# Minibinder substitutions against a NadR/Ttd14 AAA domain-containing protein

A valine on a surface helix lay at the heart of this site, surrounded by hydrophobic side chains from the binder. Farther along the same helix, a serine, an asparagine and an aspartate formed a polar patch. The target was a NadR/Ttd14 AAA domain-containing protein from Gammaproteobacteria, and the binder was a 66-residue minibinder. None of these binders was made or assayed; all structures and binding effects are predictions.

Target sequence: MAKYIGIAGTHSTGKTTYFNELIKRAGDMGIKAVRIGDFATDCRNAGLPILEDHTFGSTLWIIASVIKSEIEAGIDADLVLVDRPVVDALGYLNAALEIQGREISLDQREYLESLVKFHSKRYDLILQTKLDETIELGEGRPENMKFRKLAAVNISAAFNDLKIRYIPAQSEAAKTAEGKILETIKASE

Starting binder sequence: MTNFEVMRERMAKIENYPNYSDEEVYEAAEKLYESGKFNLDEEYAFKIAVDFIYLFGIEALLEFLK

Modelled complex:
């Protein structure tokens, strides 16, 4: 069975470098590692609203795409690195609802929260990145940075509200947990 | 639960929470709720404030609310 590492959080310096280094490290050990995600651009290209305009439907579309890709990648890979696990989509939705004063129904909220809570058990490790305000994304407007901060807060809140475990990215604890996952995969060969 | 109890319970769940007094956190959380900018219910507004302060600090929260 493949192992899954989710890298959660909004815009972060060094995320691509992190993925590349971990994939290379895994490959040096004979472990097939792949990166999947992020699906926000695909969602927009399909004609669905994202970011500040996130809806229940666009959030569900993103969550379903993440889950589908995880399952597909896990068929052949030993390690699947997930750029923005399902919890991120919920955080972005909540930020969008808050900043625009919108709501979703209680049934819709309960559905998404239950889905994210249950599915997050799939991840063997979830790392949370910190927002890097120096990264220019989304045309660099001040409103974009305000939304990005709110998204980061709501991703953190989703972890805490749903009791989903995570470790700060690039911490010593994260490096230890990564190493244990790699050794577990190696031992199962 | 009271808003103060909501705040304290949430803070206790977060490892290495910043070294602010309970009063400082509570007052900042009240300002988030009272701002009305996000149409949050009161209990959840206090939870969001605790997490915002964890990530960015009180000064950033107060600036965010301007």
């Amino acid at each position: 069975m493949a192992k899954y590492i989710g890298i959660a959080g909004t815009h972060s310096t060094g995320k691509t470098t992190y993925f590349n280094e971990l994939i290379k490290r895994a490959g040096d050990m004979g472990i097939k590692a792949v990166r999947i995600g992020d699906f926000a651009t695909d969602c927009r290209n399909a004609g669905l609203p994202i970011l500040e305009d996130h809806t229940f439907g666009s959030t569900l579309w993103i969550i379903a795409s993440v889950i589908k890709s995880e399952i597909e990648a896990g068929i052949d890979a030993d390690l699947v690195l997930v750029d923005r696990p399902v919890v991120d989509a919920l955080g972005y939705l909540n930020a969008a609802l808050e900043i625009q004063g919108r709501e979703i129904s209680l049934d819709q909220r309960e559905y998404l929260e239950s889905l994210v809570k249950f599915h997050s058990k799939r991840y063997d490790l979830i790392l949370q990145t910190k927002l890097d305000e120096t990264i220019e994304l989304g045309e660099g407007r001040p409103e974009n940075m305000k939304f990005r901060k709110l998204a980061a807060v709501n991703i953190s809140a989703a972890f805490n509200d749903l009791k989903i475990r995570y470790i700060p990215a690039q911490s010593e604890a994260a490096k230890t947990a990564e190493g244990k996952i790699l050794e577990t995969i190696k031992a199962s060969e | 639960m009271t808003n103060f109890e909501v705040m304290r319970e949430r803070m206790a769940k977060i490892e290495n929470y910043p070294n602010y007094s309970d009063e400082e956190v509570y007052e900042a959380a009240e300002k988030l709720y009272e701002s009305g900018k996000f149409n949050l219910d009161e209990e959840y507004a206090f939870k969001i404030a605790v997490d915002f302060i964890y990530l960015f600090g009180i000064e950033a929260l107060l600036e965010f609310l301007k």

Each trial made one substitution in the baseline, meaning the best design up to that point, and was compared with it.

## 1. F64V

The F64V variant was predicted to show much weaker binding than the baseline. Phe64, on helix 4 of the binder, had rested against target Lys146 and Leu150. With valine there, the binder could not be placed reliably, perhaps because the short, branched side chain could not reach the leucine or the aliphatic part of the lysine. Phe64 was retained.

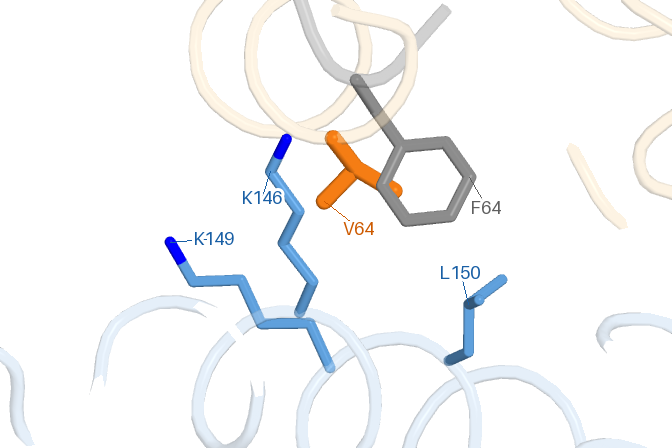
F64V with target Lys146, Lys149 and Leu150; close-ups show the old side chain in gray, the new one in orange and target residues in blue. Dashes in these pictures mark polar contacts in a single prediction; some don't hold up in repeat predictions, and the text doesn't count them.

## 2. F52M

When F52M was modeled, it appeared to leave binding about the same. Phe52, on binder helix 3, had packed against Val153, the target's central valine. The variant adopted a different pose, in which Met52 only grazed target Ser156 and Asn160. The tie therefore did not show that methionine could do the same job as the ring. The baseline stayed as it was.

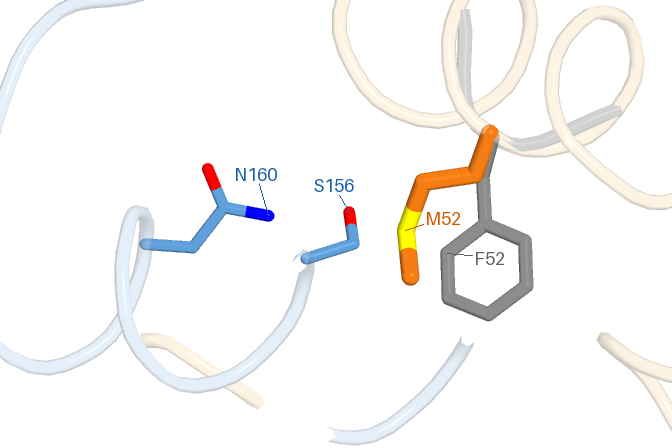
F52M with target Ser156 and Asn160, the old binder superimposed on the new pose.

## 3. F52Y

With F52Y built in, the binder was expected to be a looser partner for the target. Tyrosine added only a hydroxyl to the ring that had met target Val153, yet no dependable binding arrangement emerged. One plausible reason is the cost of burying a polar group against a nonpolar surface. The substitution was dropped.

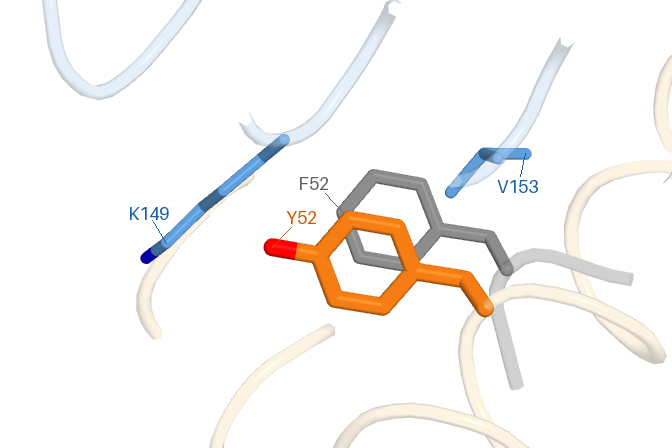
F52Y with target Lys149 and Val153.

## 4. D51W

For D51W, the computed outcome was a binder much looser than the baseline. Asp51, on binder helix 3, had lain against target Ala157 and hydrogen-bonded both to its backbone and to target Asn160. The variant had no well-defined position on the target. A bulky indole probably could neither fit this spot nor replace the small polar group, and Asp51 stayed.

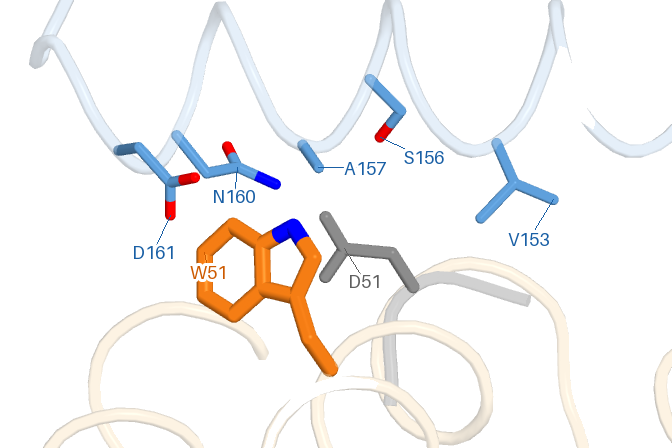
D51W overlaid on the earlier design's pose, with target Val153, Ser156, Ala157, Asn160 and Asp161.

## 5. K37L

K37L yielded a binder predicted to grip the target about as firmly as the baseline did. Lys37, in a binder loop, had sat near the like charge of target Lys146. Leucine removed that pairing but found no consistent contact of its own. Any repulsion was presumably mild, as it often is between flexible lysines in water. The substitution was not carried forward.

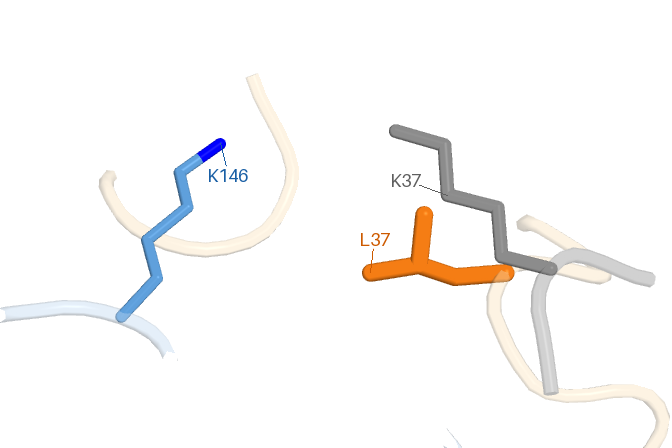
K37L with target Lys146.

## 6. D51E

Under D51E, predicted binding to the target was severely impaired. Glutamate kept the charge of binder Asp51 and added one methylene, but the arrangement with hydrogen bonds to target Ala157 and Asn160 gave way to an uncertain placement. Together with D51W, this suggested that the position had little room for a longer side chain, even one of the same charge. Aspartate was kept.

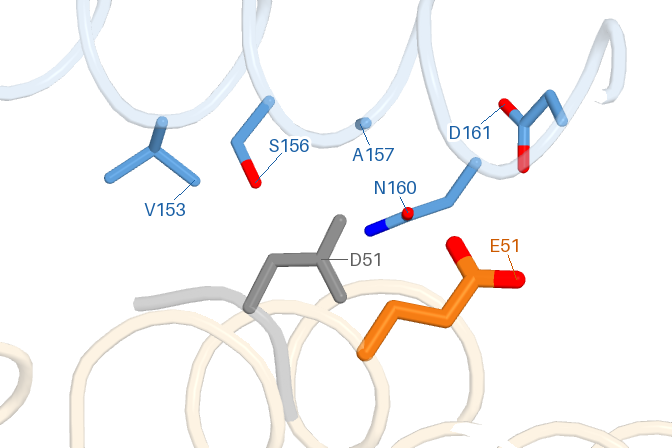
D51E overlaid on the earlier design's pose, with target Val153, Ser156, Ala157, Asn160 and Asp161.

## 7. K13Q

The K13Q variant was expected to show much stronger binding than the baseline. Lys13, on binder helix 1, had only brushed target Lys163. Gln13 instead settled against target Asn160 and hydrogen-bonded to its backbone. The neutral amide likely helped by supplying that bond, and possibly by removing a positive charge from the vicinity of a target lysine. This variant became the baseline.

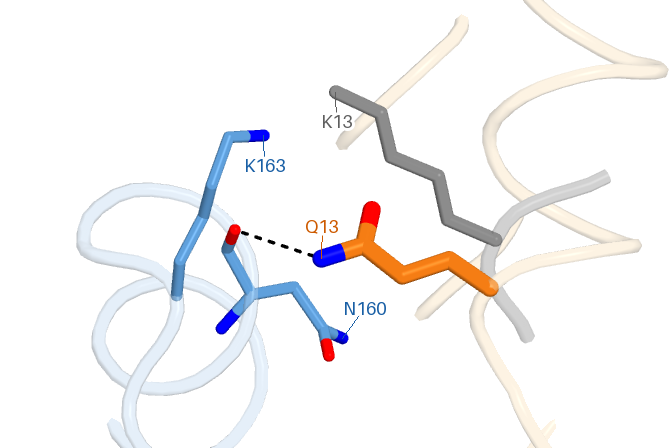
K13Q with target Asn160 and Lys163.

## 8. Q13S

Modeling Q13S indicated that it impaired binding. Binder Gln13 had packed against target Asn160 and bonded to its backbone, whereas Ser13 made no lasting contact with the target. Serine can form hydrogen bonds too, so the likely shortfall was reach. Gln13 remained in place.

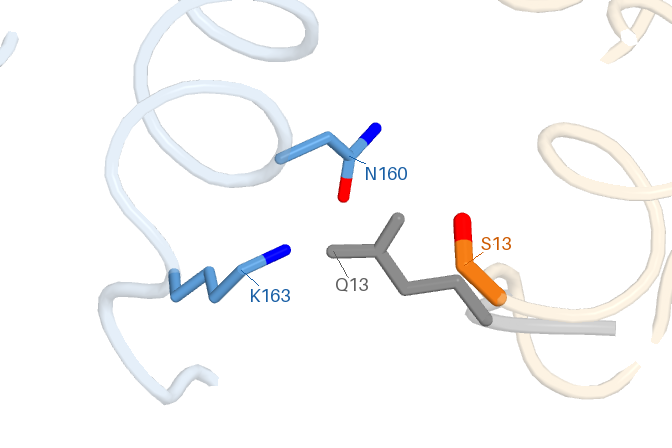
Q13S with target Asn160 and Lys163.

## 9. F52K

Introducing F52K was predicted to give the target a far looser partner. The packing of binder Phe52 against target Val153 disappeared, and the binder took up another pose, with Lys52 just skimming target Asp124. A charged amine is costly to bury, which may explain why it did not stay over the valine. The baseline kept Phe52.

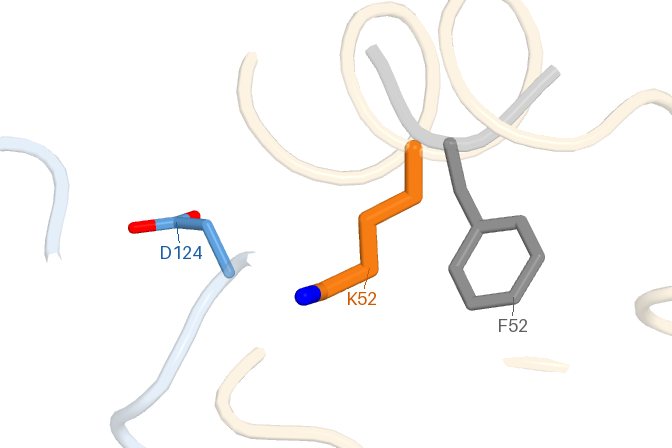
F52K with target Asp124, the old binder superimposed on the new pose.

## 10. F56L

The prediction for F56L was a much looser binder than the baseline. Phe56, on binder helix 3, had spanned target Leu131, Lys149, Ala152 and Val153, and of these leucine reached only Lys149. The pose also shifted, and binder Gln13 lost its packing against target Asn160. Hydrophobic character alone seemed insufficient here without the breadth of the ring. The substitution was set aside.

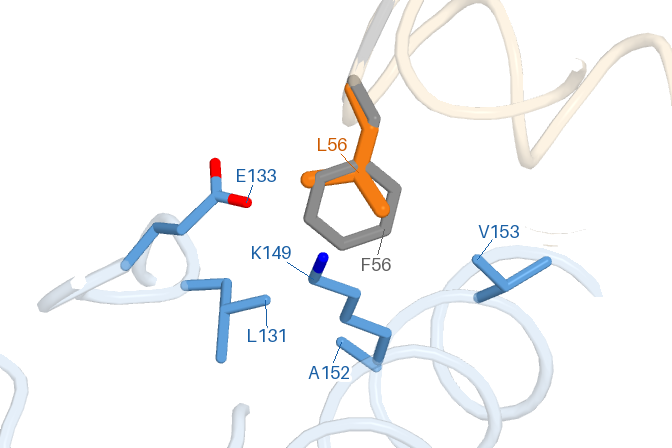
F56L with target Leu131, Glu133, Lys149, Ala152 and Val153.

## 11. F52T

F52T produced a binder expected to hold the target far less firmly than the baseline did. Where binder Phe52 had covered target Val153, the small, polar threonine left the complex without a trustworthy pose, and it was not adopted. Of the replacements at this position, only methionine had kept pace with phenylalanine, which suggested a preference for a large, nonpolar side chain.

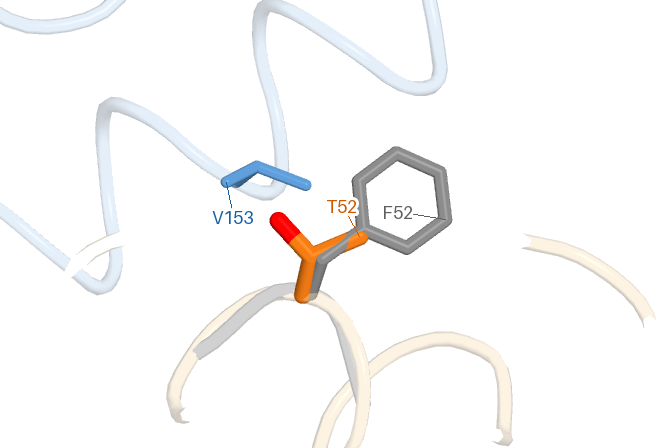
F52T overlaid on the earlier design's pose, with target Val153.

## 12. Y44T

With Y44T, computed binding to the target was greatly weakened. Tyr44, on binder helix 3, had leaned on target Asp161 and hydrogen-bonded to it, while Thr44 had no stable contact with the target. Both residues carry a hydroxyl, but threonine holds it close to the backbone, probably too far from the carboxylate. Tyr44 was retained.

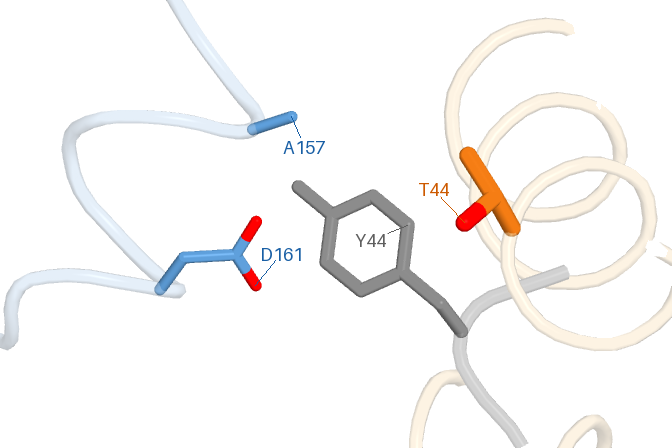
Y44T with target Ala157 and Asp161.

## 13. I14Y

The I14Y variant was predicted to bind more strongly than the baseline. Ile14, in the loop after binder helix 1, had made only glancing contact with target Asn160 and Tyr166. Tyr14 formed hydrogen bonds to target Ser156 and Asn160, while binder Asp51 gave up its bonds to Ser156 and the Ala157 backbone. A polar side chain seemed to suit this patch better than isoleucine, even with that trade. I14Y joined K13Q in the baseline.

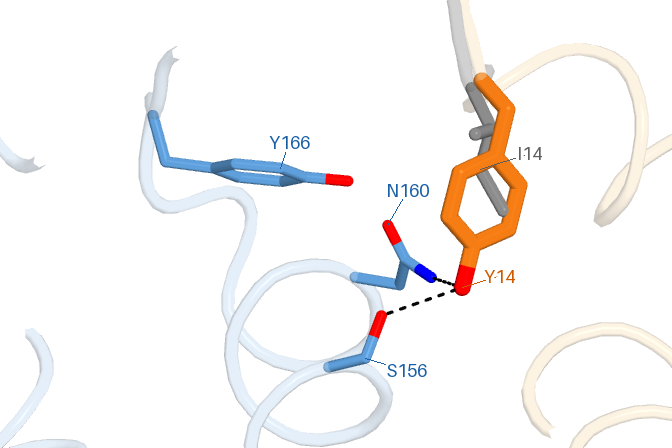
I14Y with target Ser156, Asn160 and Tyr166.

## 14. Q13R

As modeled, Q13R appeared to weaken binding. Binder Arg13 still lay against target Asn160, but it lacked glutamine's hydrogen bond to the backbone and brought a positive charge near target Lys163. Either change could have contributed. Lysine, serine and arginine had now all ranked below glutamine, pointing to a need for both reach and a neutral polar tip. Gln13 stayed.

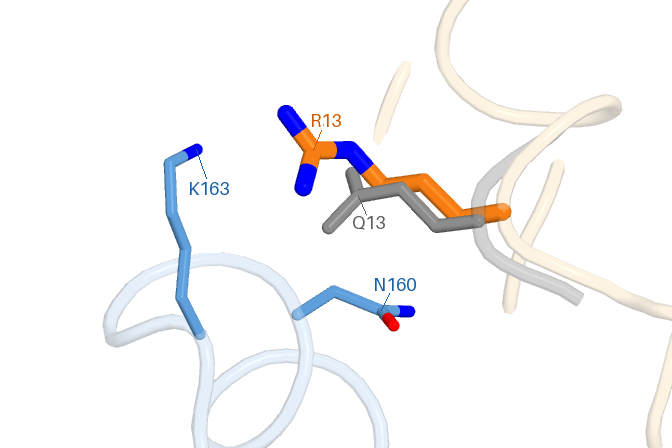
Q13R with target Asn160 and Lys163.

## 15. R10N

Once R10N was introduced, the binder was expected to be a much looser partner. Arg10, on binder helix 1, had lain along target Asn160 and formed a salt bridge with target Asp161. The asparagine variant could not be positioned with any certainty. Being short and uncharged, asparagine presumably could not replace that ion pair, and Arg10 was kept.

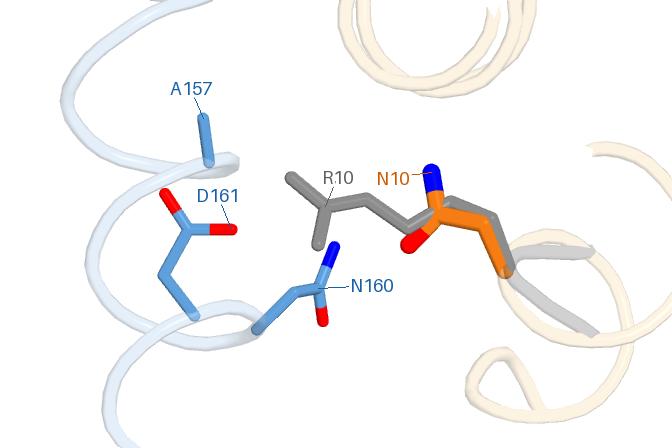
R10N overlaid on the earlier design's pose, with target Ala157, Asn160 and Asp161.

## 16. Y44V

For Y44V, the modeled result was a binder looser than the baseline. Valine lost the tyrosine's hydrogen bond and packing with target Asp161 and gained no persistent contact in return. Elsewhere, binder Phe38 came away from target Leu150. As with threonine, a short, branched side chain seemed unable to bridge the gap, so the baseline was unchanged.

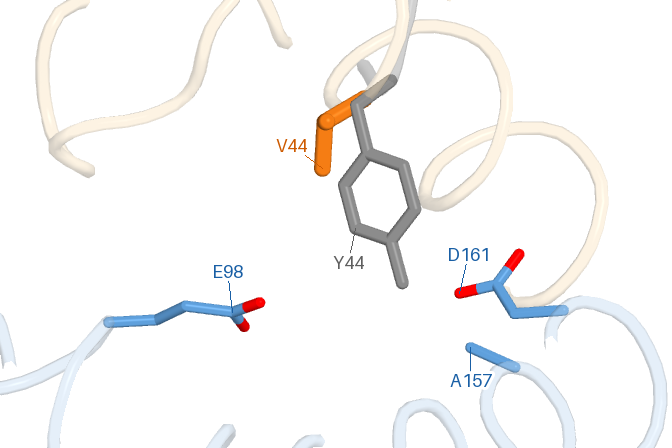
Y44V with target Glu98, Ala157 and Asp161.

## 17. F38L

F38L gave a binder predicted to grip the target more firmly than the baseline did. Phe38, in a binder loop, had contacted target Glu98 and Leu150. Leu38 kept both and also reached target Ile99, which Phe38 had touched in the starting design. Next to it, binder Asn39 gained a backbone-to-backbone hydrogen bond with target Glu98 and packing against Glu98 and Gly101. The smaller side chain may have let the loop sit closer to the target. F38L was carried forward.

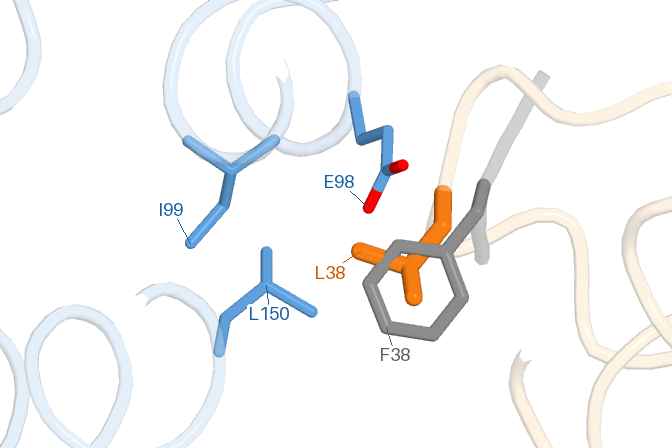
F38L with target Glu98, Ile99 and Leu150.

## 18. Y14Q

Under Y14Q, predicted binding to the target was roughly preserved. Binder Gln14 lacked the tyrosine's hydrogen bonds to target Ser156 and Asn160, and only brushed target Asn160 and Tyr166. Binder Gln13 also lost its packing against Asn160. The contacts did not explain the tie, which cautioned against crediting the I14Y gain to those hydrogen bonds alone. The baseline kept Tyr14.

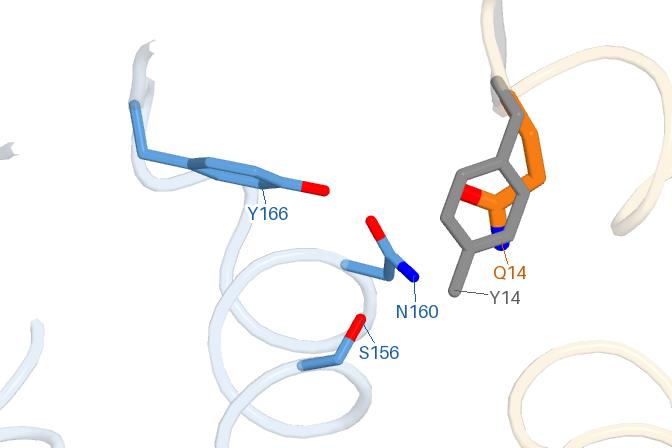
Y14Q with target Ser156, Asn160 and Tyr166.

## The highest-ranked design

The best design overall was K13Q+I14Y+F38L. It was predicted to bind far better than the starting design, and its interface was modeled with confidence.

Final binder sequence: MTNFEVMRERMAQYENYPNYSDEEVYEAAEKLYESGKLNLDEEYAFKIAVDFIYLFGIEALLEFLK

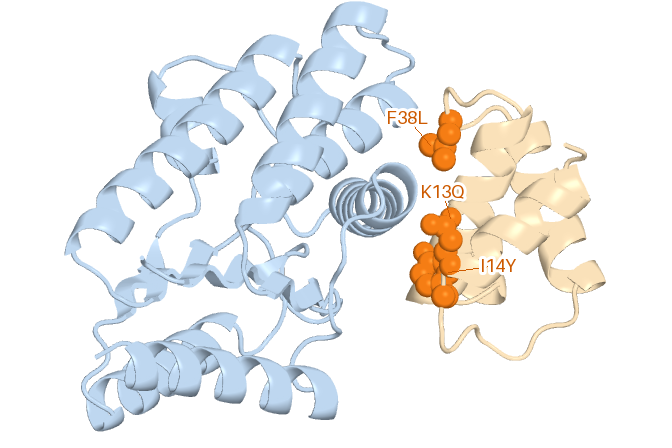
The whole final complex, with the target in pale blue, the binder in pale orange and the side chains of K13Q+I14Y+F38L as orange spheres.

## What the target wanted from a binder

The predictions favored broad nonpolar cover around target Val153, supplied by binder Ile48, Phe52, Leu55 and Phe56, with binder Phe64 extending it to target Lys146 and Leu150. Phenylalanine was preferred over the smaller residues tried at binder positions 56 and 64. At position 52, only methionine matched it, and in a different pose. Larger was not always better: at binder loop position 38, leucine was favored beside target Glu98, Ile99 and Leu150.

At the polar patch, the predictions favored side chains matched to their partners in length and chemistry. Target Asp161 was best served by a long cation, binder Arg10, and a far-reaching hydroxyl, binder Tyr44. Target Asn160 was best served by the neutral amide of binder Gln13 and the short carboxylate of binder Asp51. Binder position 14 was more tolerant, with tyrosine ahead of isoleucine and glutamine about level with tyrosine, and position 37 accepted lysine or leucine.

On the binder, the predictions argued against polar or charged groups at position 52, shorter side chains at 10, 13, 44, 56 and 64, a positive charge at 13, and lengthening Asp51, even by one methylene.